Reading the interface between a minibinder and a Rieske domain

The surface this binder covers is a patch of loops on a Rieske domain-containing protein from Bacillota, with exposed hydrophobic side chains flanked by charged residues and histidines. All structures and binding outcomes here are computed rather than measured.

Target: MSFQKVAKKQDFEKNDKKLVVVNDQEILVMKVENDYYAIANKCPHMGGSLFKGNLENGVITCARHGAKFDAKTGKALGKPKILFLEFKVEDDQSYPIKLEENDILVDIEN

Starting binder, 78 residues: SLEEEFYKFSFNDLENVIDDDSMKKAKKKTKKYLKANGEDGDKLKSKEFNQKFMDYIYDQFVKGGALPDLIMILRKAQ

In silico complex, binder last:
């Protein structure tokens, strides 16, 4: 178990998403209500940046083809669509979060 | 070419990346297209139908400007 400091609570005063890089991995840290969550930034469908997508009501939507994921768990909620076809999509990787006062830590080794 | 790249993939490769319900709808669209051209898709052998399906998807995605996106999905699934 290897928690690393990646952000502070104050980073989310004006924004609900922050892209961080930990050990060469892009991690999307999100504030949903009063809690924080971390998922892989790379969309599992087409590799787009979820940071560039829309976070609303605990759901992060990829900007490319509309794949939707639960911000808390990374679980796929909405299928991407291109023209009249909808595509299978895998769950996104989620990571444990730990709060130490105002510091937000993520464990990416699991 | 994009045509050559698309046809490197099989019907099964498409079936593996497309949502099951969307696949059923796409097969219906293919049968309607065949009927409009005087062909009864329900009487085709599986291999023949699968080829017609591939050709229909190719044509529609070329017309819709989305063939590169489809090819990228197929490559990623390999």
């Amino acid at each position: 178990m290897s928690f690393q400091k990646v952000a502070k609570k104050q980073d989310f005063e004006k924004n609900d998403k922050k892209l961080v890089v930990v050990n060469d991995q892009e991690i999307l840290v999100m504030k949903v209500e009063n809690d924080y969550y971390a998922i892989a930034n790379k969309c599992p469908h087409m590799g787009g940046s979820l940071f560039k997508g829309n976070l609303e009501n605990g759901v992060i939507t990829c900007a490319r083809h509309g794949a939707k994921f639960d911000a808390k768990t990374g679980k796929a909620l909405g299928k991407p669509k291109i023209l009249f076809l909808e595509f299978k999509v895998e769950d996104d990787q989620s990571y444990p979060i730990k709060l130490e006062e105002n510091d937000i830590l993520v464990d990416i080794e699991n | 070419s994009l045509e050559e790249e698309f046809y490197k993939f099989s019907f099964n490769d498409l079936e593996n990346v497309i949502d099951d319900d969307s696949m059923k709808k796409a097969k219906k669209k293919t049968k309607k297209y065949l009927k409009a051209n005087g062909e009864d898709g329900d009487k085709l052998k599986s291999k023949e139908f699968n080829q017609k399906f591939m050709d229909y998807i190719y044509d529609q995605f070329v017309k819709g400007g989305a063939l590169p996106d489809l090819i990228m999905i197929l490559r990623k699934a390999q």

Substitutions are always in the binder, and each variant is built on and compared with the best design so far.

1. Problem: Does D19G+K29E improve or worsen binding? Solution: It is predicted to worsen it. In the loop between binder helices 2 and 3, G19 keeps its backbone hydrogen bond to target E86 but loses the salt bridge to target K79. On helix 3, E29 gives up the contact K29 made with target F84. Either loss could matter.

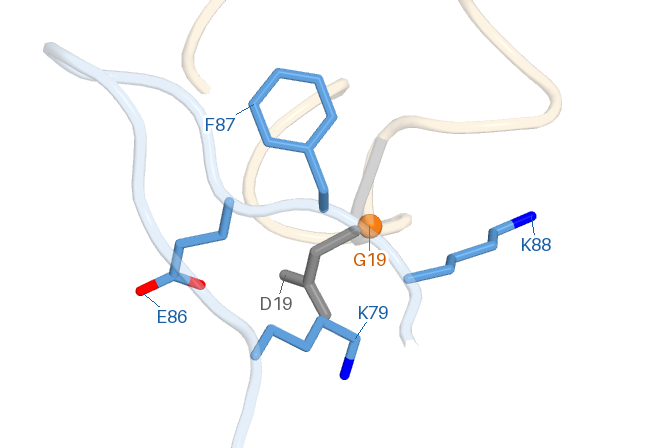
D19G near target K79 and E86, with the old side chain in gray, the new one in orange and target residues in blue. Here and below, any dashes link polar atoms that lie close in one sampled model; some don't hold up in repeat predictions, and the text doesn't count them.

2. Problem: Categorise V17A+L70Y: affinity-enhancing, affinity-reducing or affinity-neutral. Solution: Strongly affinity-reducing, by prediction. On helix 2, A17 still hydrogen-bonds to the backbone of target K88 but no longer reaches target F87. On helix 5, Y70 retains F87 and adds target L85. The larger ring apparently cannot replace valine's packing, and may itself fit poorly.

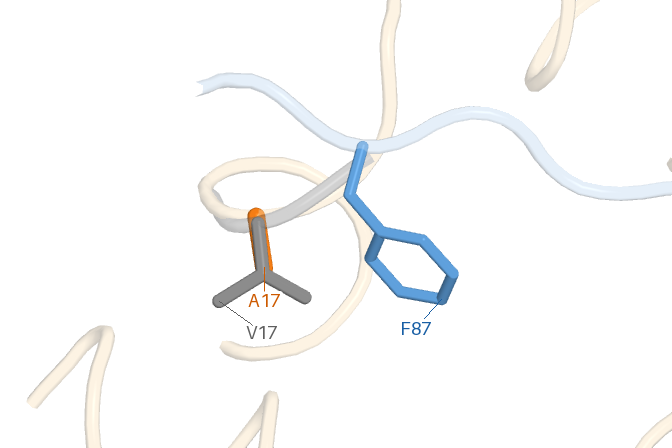
V17A beside target F87.

3. Problem: How does K28D+Q60E affect recognition of the target? Solution: Predicted recognition improves, and both substitutions are carried forward. Position 28, on helix 3, has no steady target contact either way, and E60, on helix 4, lies against target F84 as Q60 did. The contacts do not explain the gain, though added negative charge might suit the target's lysines.

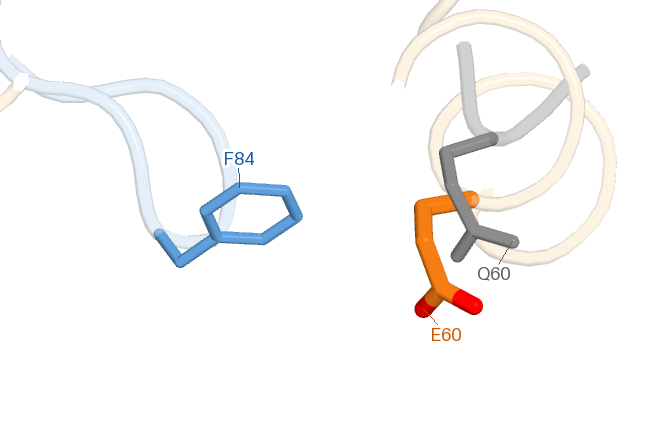
Q60E beside target F84.

4. Problem: Does I18E+I73L improve or worsen binding to the target? Solution: It worsens it greatly, in the model. Loop residue I18 touches target L85 and F87, whereas E18 keeps only L85 and brings a charge to a hydrophobic patch, which is probably costly. On helix 5, L73 retains target H45, M46 and F87 and adds I82. Binder D20 also loses its salt bridge to target K88.

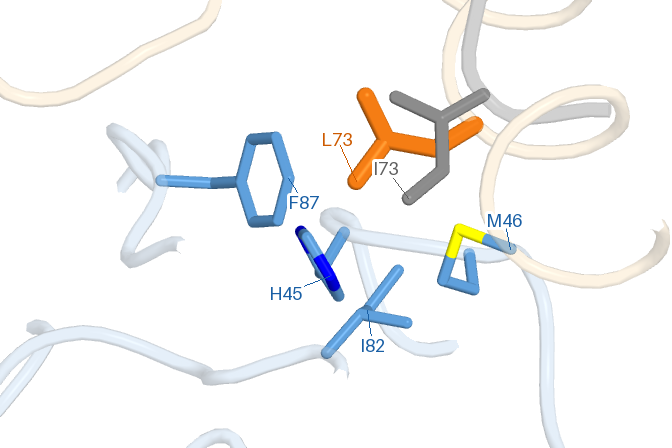
I73L among target H45, M46, I82 and F87.

5. Problem: Is V17A+A26L affinity-enhancing, reducing or neutral? Solution: It is predicted to be strongly reducing, and the binder cannot be placed reliably. Alanine again removes valine's branches from beside target F87. On helix 3, A26 only grazes target F84 and L85, and leucine might crowd them, but no trustworthy structure shows this.

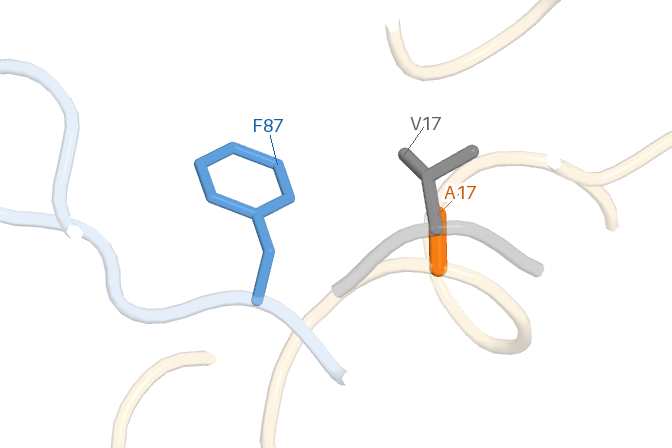
V17A next to target F87.

6. Problem: What does V17Y+E60K do to recognition? Solution: Predicted recognition suffers badly. Y17 keeps the backbone bond to target K88 but, like alanine, loses target F87, suggesting that fit matters more than bulk here. K60 still touches target F84, although its reversed charge may contribute to the decline.

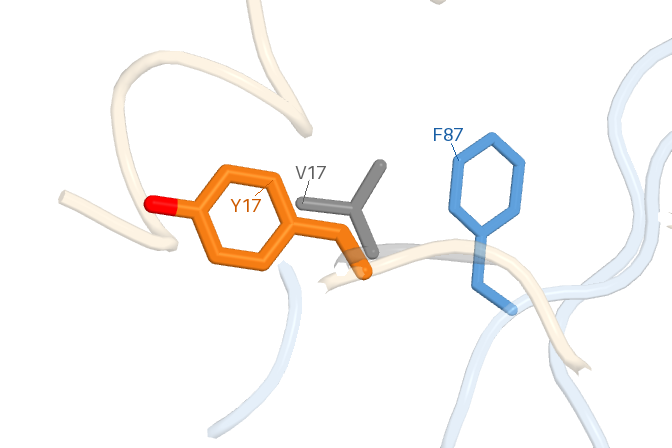
V17Y beside target F87.

7. Problem: Does F61D+L70M help or hurt binding? Solution: It is expected to hurt. From helix 4, F61 spans target I82, L83, F84 and L85, while the small, charged D61 merely brushes L83. M70 preserves leucine's contact with target F87, so losing the aromatic ring is the likelier cause.

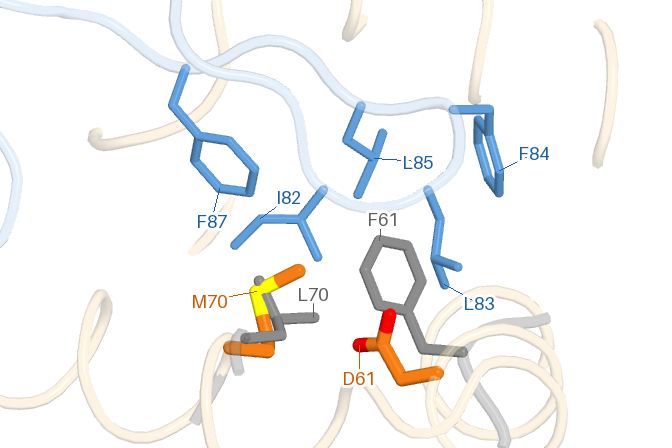
F61D+L70M with target I82, L83, F84, L85 and F87.

8. Problem: Classify the effect of S22K+A66M on affinity. Solution: The computed effect is strongly affinity-reducing. On helix 3, S22 hydrogen-bonds to the backbone of target E86, whereas K22 rests against E86 and L85 without that bond. On helix 5, M66 adds target I82 to alanine's contact with L83. Extra contact apparently cannot offset the lost bond or possible crowding.

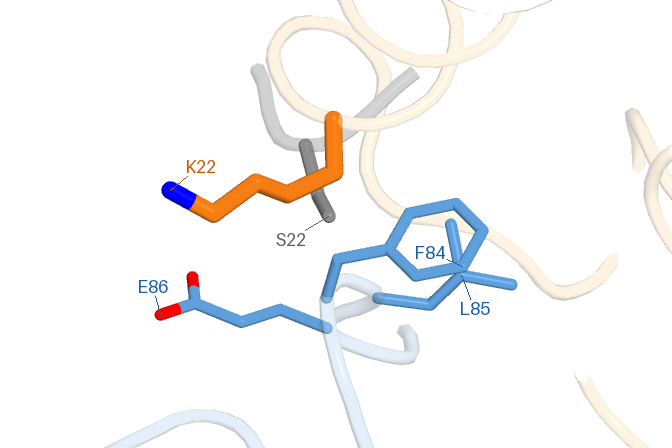
S22K near target F84, L85 and E86.

9. Problem: How well does the binder recognise the target after N16L+D20H? Solution: Predicted recognition falls sharply, and no dependable complex emerges. Both original residues hold target K88: N16, on helix 2, through a backbone hydrogen bond, and D20, on helix 3, through a salt bridge. Histidine lacks aspartate's negative charge, a plausible cause, though leucine may share responsibility.

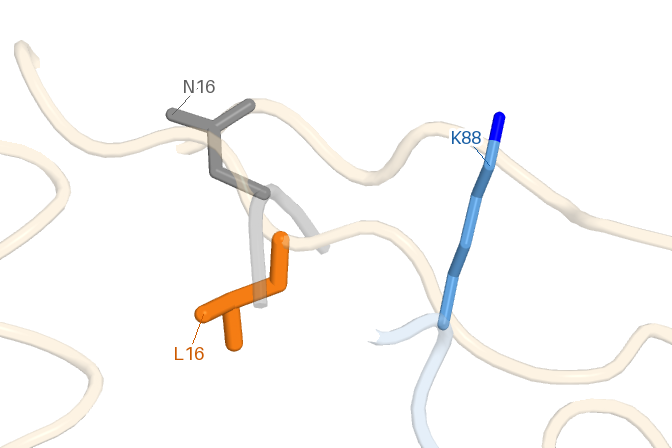
N16L near target K88.

10. Problem: Does I18V+I73L strengthen or weaken binding? Solution: The prediction is weaker binding. V18 keeps target L85 and F87, and L73 again adds target I82, but binder A66 loses target L83 and binder K76 stops leaning on target H45. The decline is milder than with I18E+I73L, so position 18 appears to prefer valine to glutamate.

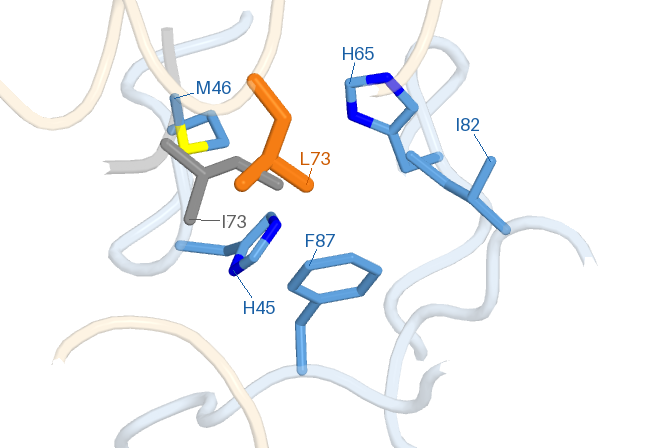
I73L with target H45, M46, I82 and F87.

11. Problem: Which affinity category fits I18V+G64N? Solution: Affinity-reducing, according to the model. V18 again retains target L85 and F87. On helix 4, N64 settles against target L83, which glycine scarcely reached, while binder A66 loses that contact. The smaller valine may fill its space less well, or asparagine may displace a useful neighbour.

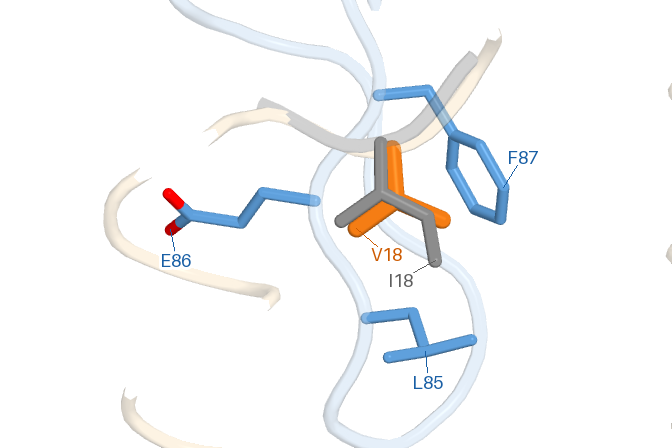
I18V beside target L85, E86 and F87.

12. Problem: What is the effect of N16D+I73Y on recognition? Solution: Modelled recognition suffers. D16 preserves the backbone bond to target K88. Y73 keeps isoleucine's partners, hydrogen-bonds to target H45 and reaches target I82. Yet binder A66 and K76 lose their packing against target L83 and H45, respectively, hinting that a different shape at 73 unsettles helix 5.

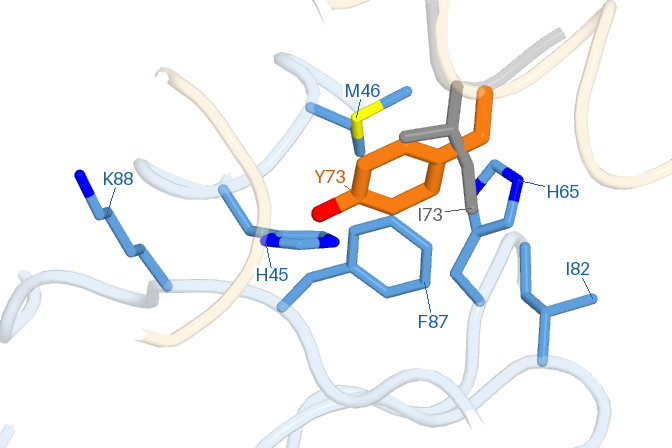
I73Y near target H45, M46, I82 and F87, with the old binder laid onto the new pose.

13. Problem: Will I18R+F61L improve or worsen binding? Solution: It is predicted to worsen it greatly, leaving the binder's placement uncertain. Arginine puts a charge where I18 met target L85 and F87, and leucine removes the ring that covered target I82 through L85. Both plausibly weaken the hydrophobic centre, but their shares cannot be separated.

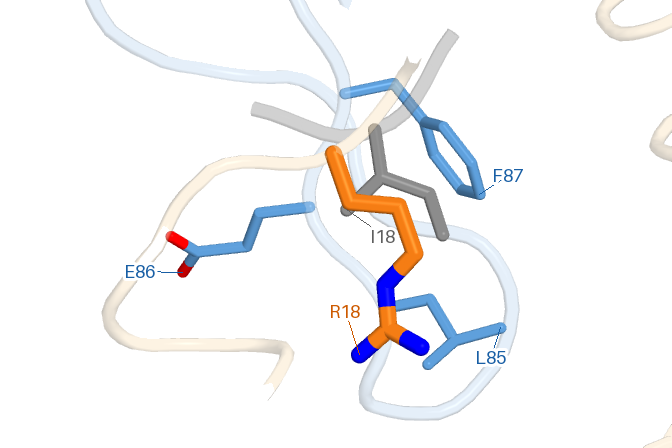
I18R near target L85, E86 and F87.

14. Problem: Categorise N12K+D19P by its effect on affinity. Solution: Affinity-reducing, by computation. Position 12, on helix 2, makes no steady target contact before or after. P19 stays against the target, but proline has neither an amide hydrogen nor a charge, and both the backbone bond to target E86 and the salt bridge to target K79 disappear. Binder D20's bridge to target K88 goes too. These polar losses probably explain the result.

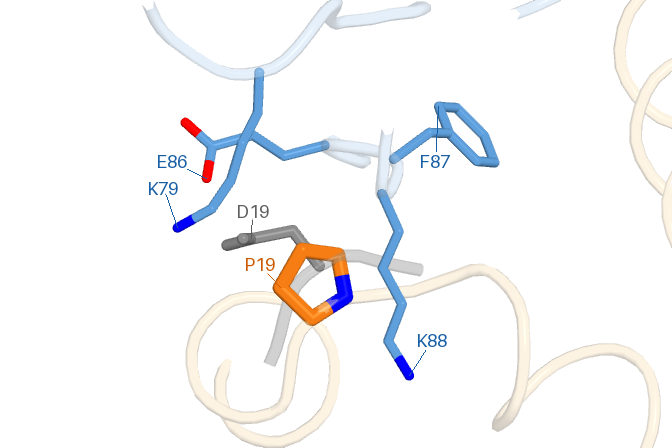
P19 replacing D19 among target K79, E86, F87 and K88.

15. Problem: How does recognition respond to K63E+P68G? Solution: Predicted recognition improves, and both substitutions are kept. Neither position 63, on helix 4, nor 68, on helix 5, steadily touches the target before or after, so contacts offer no explanation. A more negative binder or a subtly repositioned helix 5 could be responsible.

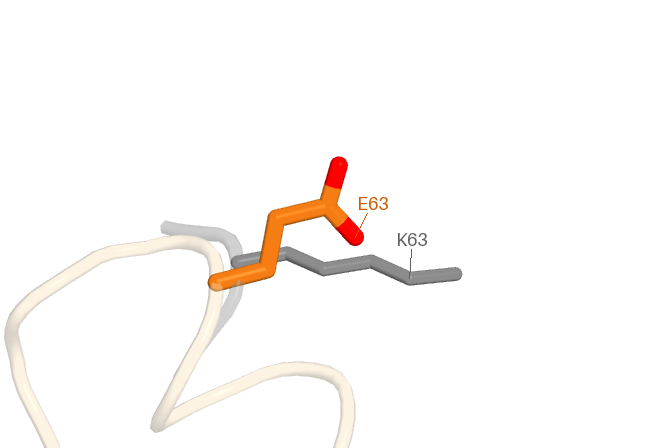
K63E, with no target residue close enough to be drawn.

16. Problem: Can you tell whether D19N+K31R improves or worsens binding to the target? Solution: It is predicted to worsen it considerably. N19 keeps the backbone bond to target E86, adds another hydrogen bond to it and removes the pairing of like charges. However, the salt bridge to target K79 vanishes, as does binder D20's to target K88. Position 31, on helix 3, has no steady target contact either way. Every replacement of D19 loses the K79 bridge, suggesting that its charge is worth keeping.

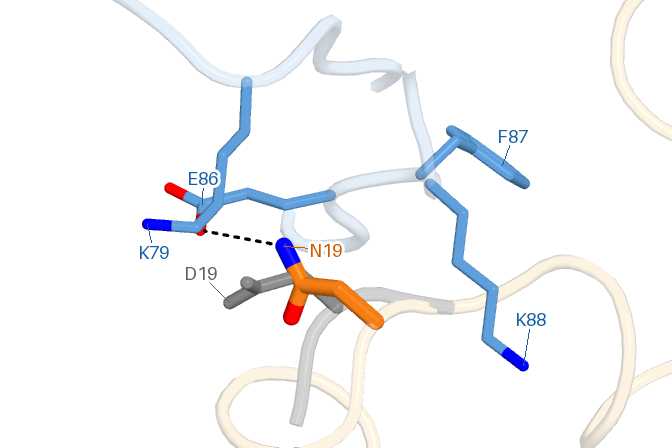
D19N with target K79, E86, F87 and K88.

The best design overall carries K28D+Q60E+K63E+P68G. It is predicted to bind far better than the starting binder, with a confidently modelled interface.

Final binder: SLEEEFYKFSFNDLENVIDDDSMKKAKDKTKKYLKANGEDGDKLKSKEFNQKFMDYIYDEFVEGGALGDLIMILRKAQ

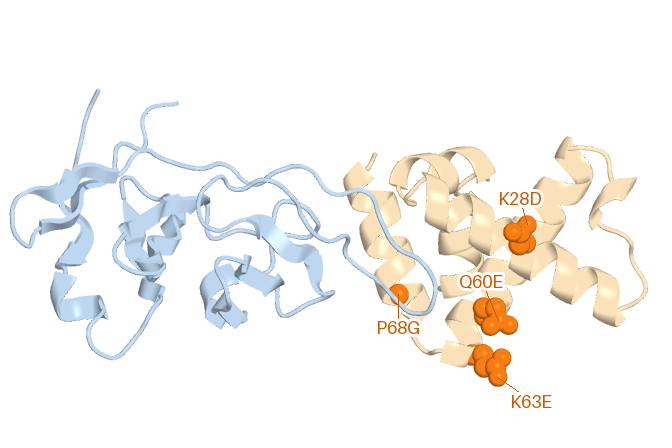
The whole final complex, with the target in pale blue, the binder in pale orange and side chains that differ from the start as orange spheres.

What does this target want? Because substitutions came in pairs, individual preferences remain inferences. The predictions favor a closely fitted hydrophobic centre: aromatic F61 across target I82 through L85, branched V17 and I18 with L70 around target F87, and I73 against target H45, M46 and F87. Around it, they favor acidic D19 and D20 facing target K79 and K88, backbone hydrogen bonds from binder positions 16, 17 and 19 to target K88 and E86, and a small hydrogen-bonding S22 beside target E86.

They disfavor charges at 18 or 61, resizing V17, removing the acids at 19 or 20, and adding bulk at 22, 66 or 73 merely to gain contacts. Both predicted improvements leave the central residues intact and make the binder more negative at or beyond the edge of the interface, although charge is not isolated as the cause.